Engineer: The target is the ribonuclease VapC from Gammaproteobacteria.

Target sequence: MESYLLDTNVISRLIDRNDPQHMACKAAVETLIKKSARVCLAPQVLFEFWAVATRPAVNNGLGWTPQITNTHVQSLRKLFAVPSDTPRLLDEWQTLVTRFDVCGKRAHDARLAAFMRIHGIVYLLTLNGRDFQGWGLNVREPETLLN

Starting minibinder: DEALEEFLALLSPEEREELIEKIRQDDPEETRRIVQRVVQASLLDALDKDFEKHFARILRLLRANPALKPFADFFERKFG

In silico complex, binder last:
């Protein structure tokens, strides 16, 4: 059984029906479900989603209240598996960032990669596949799955 | 049975035939797998709408059908 982790930029598009990539992300995730793939989120993805959702629309956020955002977080947690962060996450992250000389904001991407390694999650579904190249991850983009 | 037909409307003709066959064969593991896939796809479609109302509707439809009723509690724990 294939396992996929959804990146924050994918779940944001799933919920925002007005986003130009909403339909592509929805179709990609629907394809995974119909193949009986295991579709996961990380706690980090939900934390980042909250920040995006409550940010003003003029700053590329969704402009939602915390109350509305919470209803969506609850729905996402019911729809997708959300494996826990474990104590090993810090050690695995440190191994990745030192091995690959990870700098700056990419440290947050490395945390997601570490989460995948801890839980044996095989694929990452993201709109920004370039950000994860070179770390031995299996990265997919919605357009690739639809083709 | 209106509830059964309403639930089956969520399935493609191929999925519908597959589900009915697995129920007839008394294959509860394969029946659960098909129901789970269908329910999850339906919930994905509801994600940008009223998710909780749709989830409650699905549970009601599962409970109304004797062959599907055993799965309602399982999915309520898994998805609820």
């Amino acid at each position: 059984m294939e396992s996929y982790l959804l990146d924050t930029n994918v779940i944001s598009r799933l919920i925002d029906r007005n986003d130009p990539q909403h339909m592509a992300c929805k179709a990609a995730v629907e394809t995974l479900i119909k193949k009986s793939a295991r579709v996961c989120l990380a706690p980090q993805v939900l934390f980042e989603f909250w920040a995006v959702a409550t940010r003003p629309a003029v700053n590329n956020g969704l402009g939602w209240t915390p109350q509305i955002t919470n209803t969506h977080v609850q729905s996402l947690r019911k729809l997708f598996a959300v494996p826990s962060d474990t104590p090993r996450l810090l050690d695995e992250w440190q191994t990745l960032v030192t091995r690959f000389d990870v700098c700056g904001k990419r440290a947050h991407d490395a945390r997601l990669a570490a989460f995948m390694r801890i839980h044996g999650i095989v694929y990452l579904l993201t709109l920004n596949g370039r950000d994860f190249q070179g770390w031995g991850l299996n990265v997919r983009e919605p357009e690739t799955l639809l083709n | 049975d209106e509830a059964l037909e309403e639930f089956l409307a969520l399935l493609s003709p191929e999925e519908r035939e597959e589900l009915i066959e697995k129920i007839r064969q008394d294959d509860p593991e394969e029946t659960r797998r098909i129901v789970q896939r269908v329910v999850q796809a339906s919930l994905l479609d509801a994600l940008d709408k009223d998710f909780e109302k749709h989830f409650a509707r699905i549970l009601r439809l599962l409970r109304a059908n004797p062959a599907l009723k055993p799965f309602a509690d399982f999915f309520e724990r898994k998805f609820g």

Analyst: Every structure here is computed, so each effect on binding is a prediction rather than a measurement.

Engineer: The first mutant is K49R+F51V. The binder's loop residue K49 grazes target R17, and F51, in helix 4, rests on target S75, K78 and L79. Would you predict a stronger or weaker binder?

Analyst: Weaker, so the starting design remains the working design. V51 no longer reaches target L79, and R49 puts positive charge near target R17. Lost nonpolar contact and repulsion could both contribute.

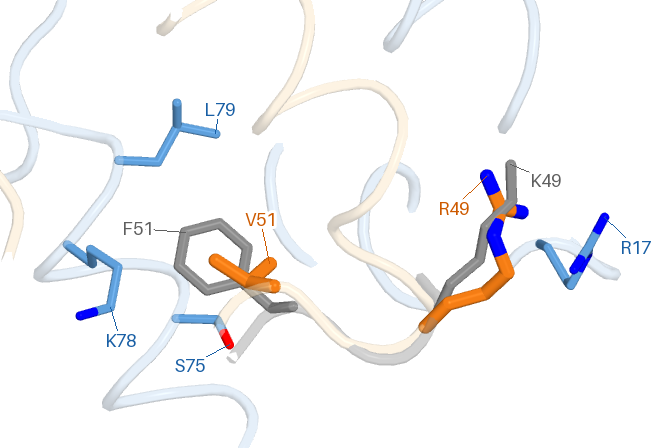
K49R+F51V near target R17, S75, K78 and L79, with old side chains gray, new ones orange and target residues blue. Dashes in these pictures mark polar contacts in a single prediction; the text goes by what most predictions agree on, which may be fewer bonds.

Engineer: Next is E30A+A41L, in binder helix 3. The binder's E30 has no lasting contact, and A41 only brushes target I33. Could this tighten the hold?

Analyst: Yes, a tighter hold is predicted, and this becomes the working design. L41 lies against target E30, I33 and K34, while A30 stays off the interface. Leucine probably covers nonpolar surface that alanine cannot reach, though neither substitution appears alone.

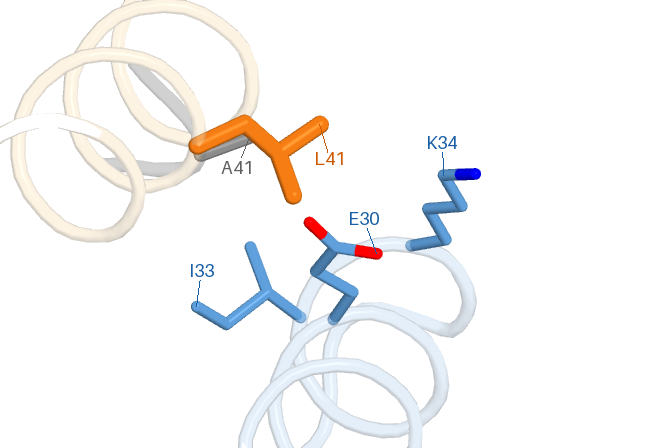
A41L beside target E30, I33 and K34.

Engineer: Rate R37Y+L43M as positive, negative or null for affinity. In binder helix 3, R37 lies along target I33 and K34, and L43 skims target L79.

Analyst: Negative, most likely. Y37 keeps only a faint contact with target I33, and M43 adds nothing visible. Arginine's flexible chain may follow this surface better than a rigid ring.

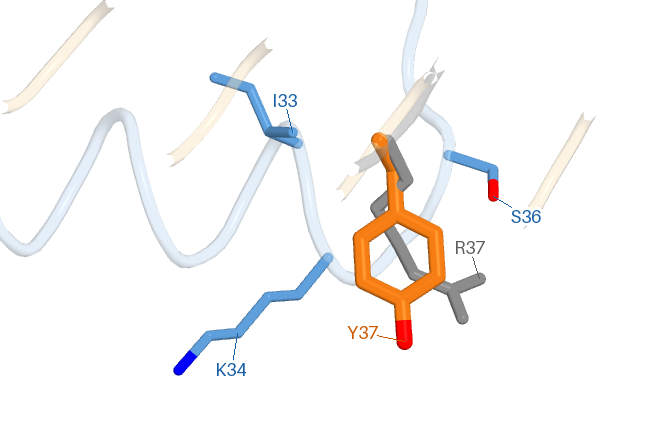
R37Y beside target I33, K34 and S36.

Engineer: In binder helix 4, E52 forms a salt bridge with target K78, and F55 leans on the same lysine. Would E52S+F55L bind more strongly or weakly?

Analyst: Neither; the prediction is comparable to before, and the working design stays. The bridge disappears, L55 makes no stable contact, and binder F79 also leaves target K78. These contacts seem dispensable.

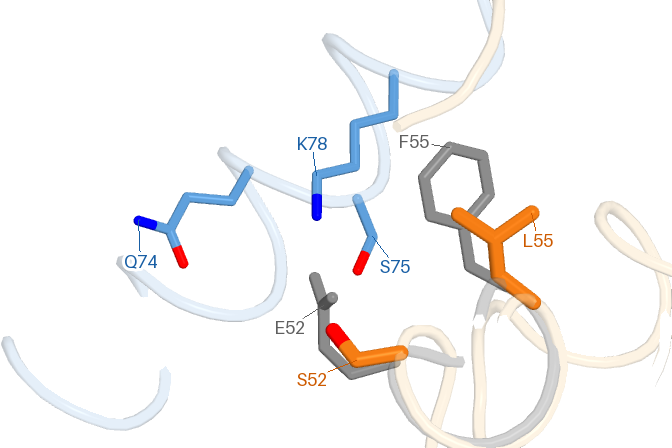
E52S+F55L near target Q74, S75 and K78.

Engineer: Could R37Y+L43R+K49R+F55Y give a firmer grip? Binder R37 covers target I33 and K34, F55 meets target K78, and L43 and K49 lightly touch target L79 and R17, respectively.

Analyst: No, a far looser grip is predicted, with no reliable bound arrangement. Added positive charge may suit this lysine- and arginine-bearing site poorly, but no single substitution can be blamed.

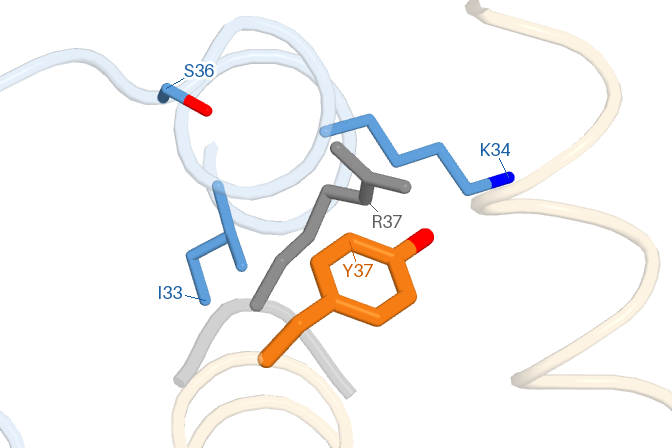
R37Y with target I33, K34 and S36.

Engineer: How do you rate L43W+E52D? Binder L43 hardly meets target L79, and E52 pairs with target K78.

Analyst: Strongly negative, in the prediction. D52 keeps the salt bridge and W43 settles against target K78 and L79, but binder L47 loses target L76. The bulky ring may disturb the seating of helix 3.

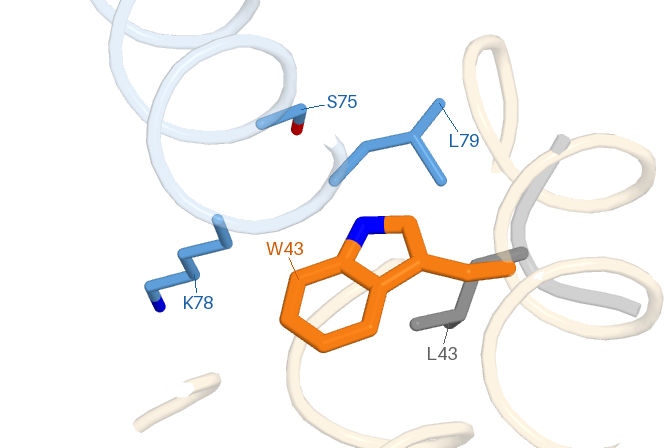
L43W beside target S75, K78 and L79.

Engineer: In the binder's loop, D48 rests against target R17 and forms a salt bridge with it, while K49 grazes it. Would D48E+K49L be stronger or weaker?

Analyst: Weaker, by prediction. E48 preserves the bridge and L49 has no consistent contact. Binder L47 loses target L14, and binder F79 loses target K78. The longer acid might shift the neighboring packing.

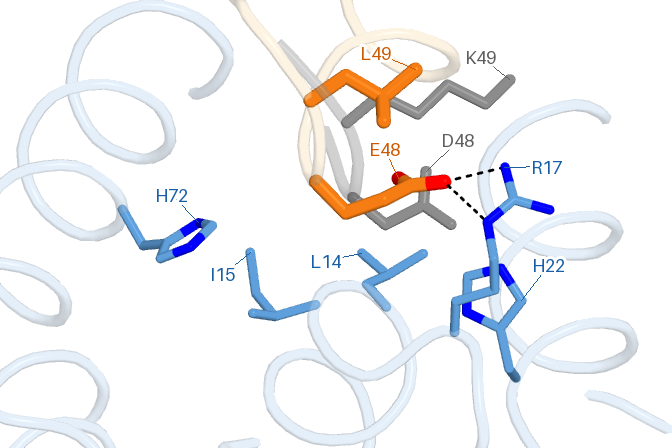
D48E+K49L near target L14, I15, R17 and H22.

Engineer: Could L44H+D45L+E52Q+F79L tighten the hold? Binder L44 nestles among target L14, V29, E30, I33 and L79. D45 and E52 pair with target K26 and K78, respectively, and F79, in helix 5, covers target K78 and L79.

Analyst: No, the expected hold is much looser, and the binder has no dependable placement. Putting polar histidine into a largely hydrophobic patch while removing both acids could explain it.

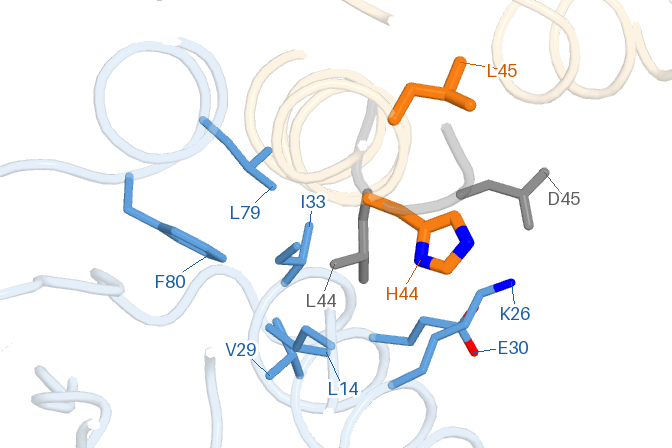
L44H+D45L, overlaid on the earlier design's pose, near target L14, K26, V29, I33 and L79.

Engineer: Rate L43K+L44Y+D45E+F51R. Binder L43 skims target L79, L44 fills that hydrophobic patch, D45 pairs with target K26, and F51 covers target S75, K78 and L79.

Analyst: Very negative, most likely, and the modeled position is too uncertain to read contacts from. Tyrosine may crowd the patch, and the new positive charges could repel target K78.

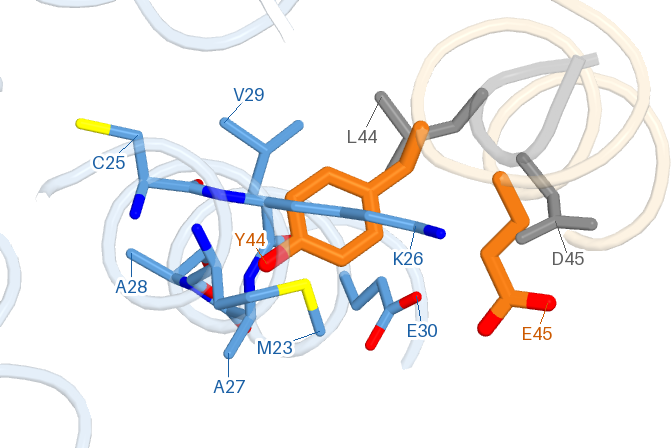
L44Y+D45E, overlaid on the earlier design's pose, near target K26, V29 and E30.

Engineer: Would L41I+L43Q+L47I+D48N be stronger or weaker? Binder L41 covers target E30, I33 and K34, and L43 skims target L79. L47 sits among target L14, I15, S75, L76 and L79, and D48 pairs with target R17.

Analyst: Far weaker, as predicted, with no convincing complex. Isoleucine branches nearer the backbone than leucine and may fit differently, while asparagine lacks the charge for a salt bridge. Their separate effects are unknown.

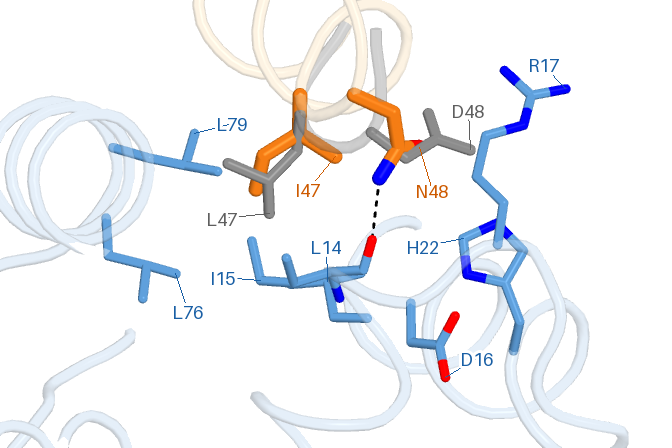
L47I+D48N near target L14, I15, R17, L76 and L79.

Engineer: Could L47H+E52W improve the grip? Binder L47 occupies the hydrophobic spot around target L14, I15, L76 and L79, and E52 bridges to target K78.

Analyst: No, the modeled grip loosens. W52 lies on target Q74 and K78, but H47 has no persistent contact. The tryptophan apparently cannot make up for leaving that nonpolar surface uncovered.

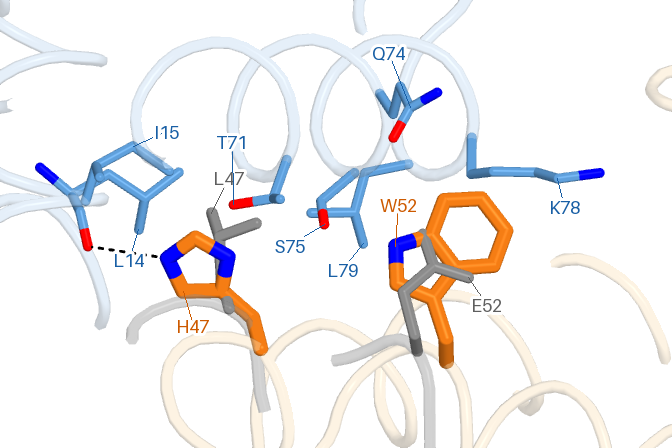
L47H+E52W near target L14, I15, Q74, K78 and L79.

Engineer: Rate D45Y+F51Y. Binder D45 pairs with target K26 but sits near the like-charged target E30, and F51 covers target S75, K78 and L79.

Analyst: Positive, most likely, making this the working design. Y45 lies along target K26 and hydrogen-bonds to target E30, and Y51 keeps the phenylalanine's contacts. Binder Q40 gains a hydrogen bond to target L79's backbone. Relieving repulsion while keeping a ring at 51 may help.

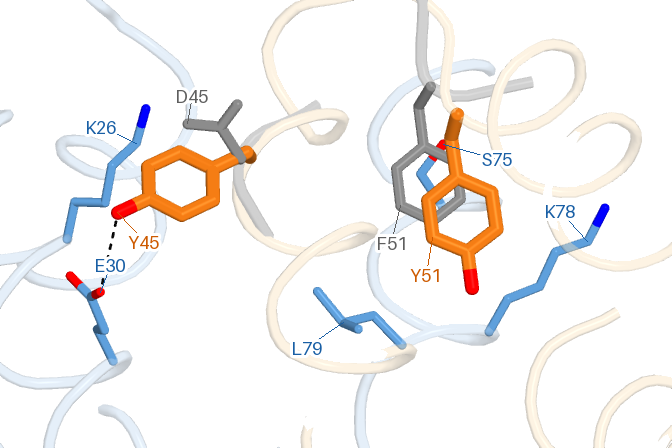
D45Y+F51Y with target K26, E30, S75, K78 and L79.

Engineer: Would S42A+Y45D be stronger or weaker? In binder helix 3, S42 has no regular target contact, while Y45 touches target K26 and hydrogen-bonds to target E30.

Analyst: Stronger, by prediction, and both substitutions carry forward. D45 restores the salt bridge with target K26, although binder Q40 and D48 lose some contacts. A42 stays off the target but may stabilize the helix. Tyrosine at 45 is evidently not essential.

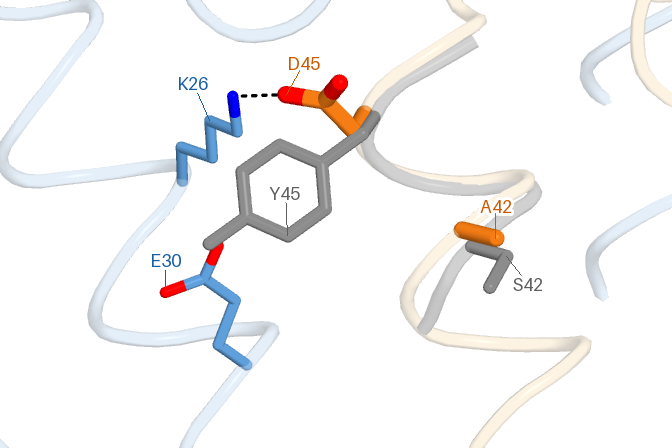
S42A+Y45D near target K26 and E30.

Engineer: Could R37Y+L41I+K49R+K78V tighten the hold? Binder R37 and L41 cover target I33 and K34, with L41 also on target E30. K49 is near the positive target R17 and K26, and the binder's own K78 grazes target K78.

Analyst: No, a far looser hold is predicted. Y37 makes only glancing contact, I41 loses target K34, and binder L44 loses target I33. R49 remains near target R17, and V78 still just grazes the target. Poorer coverage around target I33 is a plausible cause.

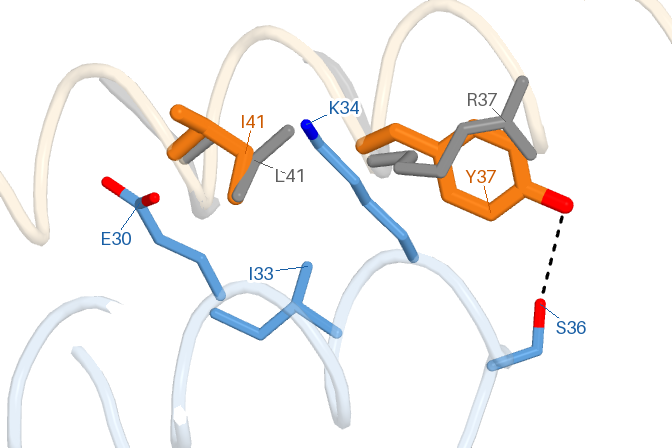
R37Y+L41I beside target E30, I33, K34 and S36.

Engineer: Rate L11A+S12D+E15D+E52D. The binder's loop residues L11 and S12, and E15 in helix 2, have no lasting target contact. E52 pairs with target K78.

Analyst: Positive, most likely, and it becomes the working design. D52 keeps the bridge, D12 brushes target K34, and A11 and D15 stay clear. Extra negative charge may suit the site, but the contacts hardly explain the gain. Since D52 is tolerated here, W43 looks the likelier problem in L43W+E52D.

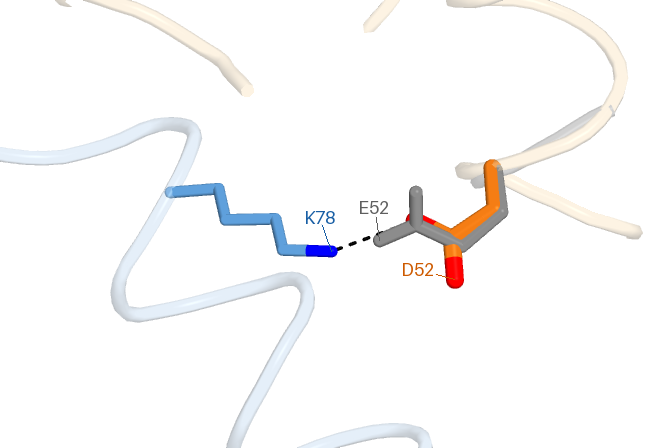
E52D beside target K78.

Engineer: Would L47K+G80D be stronger or weaker? Binder L47 sits among target L14, I15, S75, L76 and L79, and the terminal G80 skims target K78.

Analyst: Much weaker, in the prediction. K47 merely grazes target R17, D80 has no stable contact, and binder L44 loses target V29 and I33. Burying a charge at 47 is probably costly enough to unseat the helix.

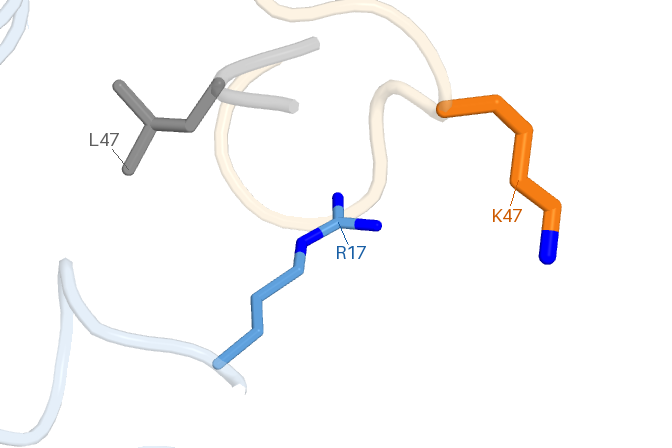
L47K near target R17, with the old binder overlaid on the new pose.

Engineer: Could L44F+D45A+D48S+Y51I give a tighter hold? Binder L44 fills the patch around target L14, V29 and I33, and D45 pairs with target K26. D48 rests on target R17, and Y51 on target S75, K78 and L79.

Analyst: No, the computed hold is far looser. F44 extends to target K26 and F80, and S48 hydrogen-bonds to target I15's backbone. However, A45 loses the salt bridge and I51 retains only target S75. Those losses may outweigh the gains, or phenylalanine may fit badly despite touching more.

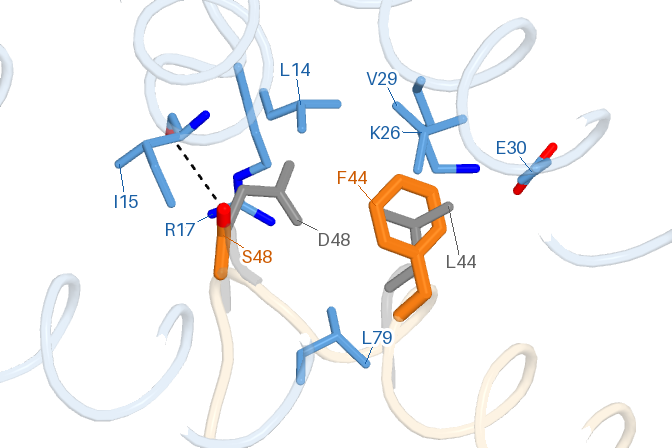
L44F+D48S near target L14, I15, R17, K26, V29 and L79.

Engineer: Which design comes out best overall?

Analyst: The working design, which carries L11A+S12D+E15D+E30A+A41L+S42A+F51Y+E52D. It is predicted to bind far better than the start, with a confidently modeled interface.

Final sequence: DEALEEFLALADPEDREELIEKIRQDDPEATRRIVQRVVQLALLDALDKDYDKHFARILRLLRANPALKPFADFFERKFG

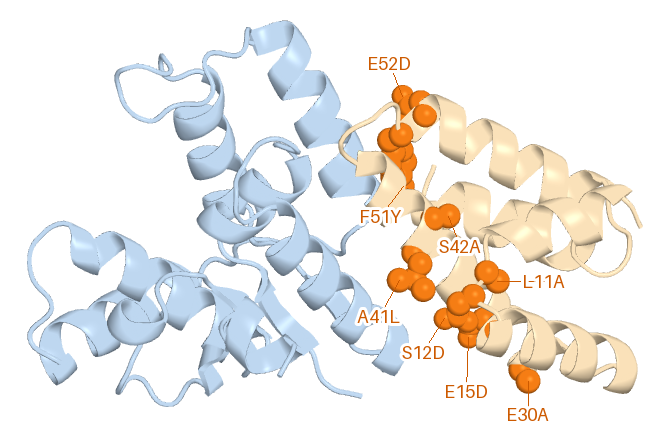
The whole final complex, with the target pale blue, the binder pale orange and side chains that differ from the start as orange spheres.

Engineer: What does this target want from a binder?

Analyst: The predictions favor leucines at binder positions 41, 44 and 47, laid along the hydrophobic surface of target L14, I15, V29, I33, L76 and L79. They favor arginine at 37, along target I33 and K34, and an aromatic ring at 51, over target S75, K78 and L79.

Around that core, the preferred designs place aspartates at 45 and 48, facing target K26 and R17, although tyrosine also serves at 45. An acid at 52 pairs with target K78 but appears optional.

The predictions discourage polar or charged residues at 44 and 47, rings at 37, 43 and 44, valine or isoleucine at 51, isoleucine at 41, and added positive charge near the target's basic residues. Every mutant combines substitutions, so each of these preferences is an inference.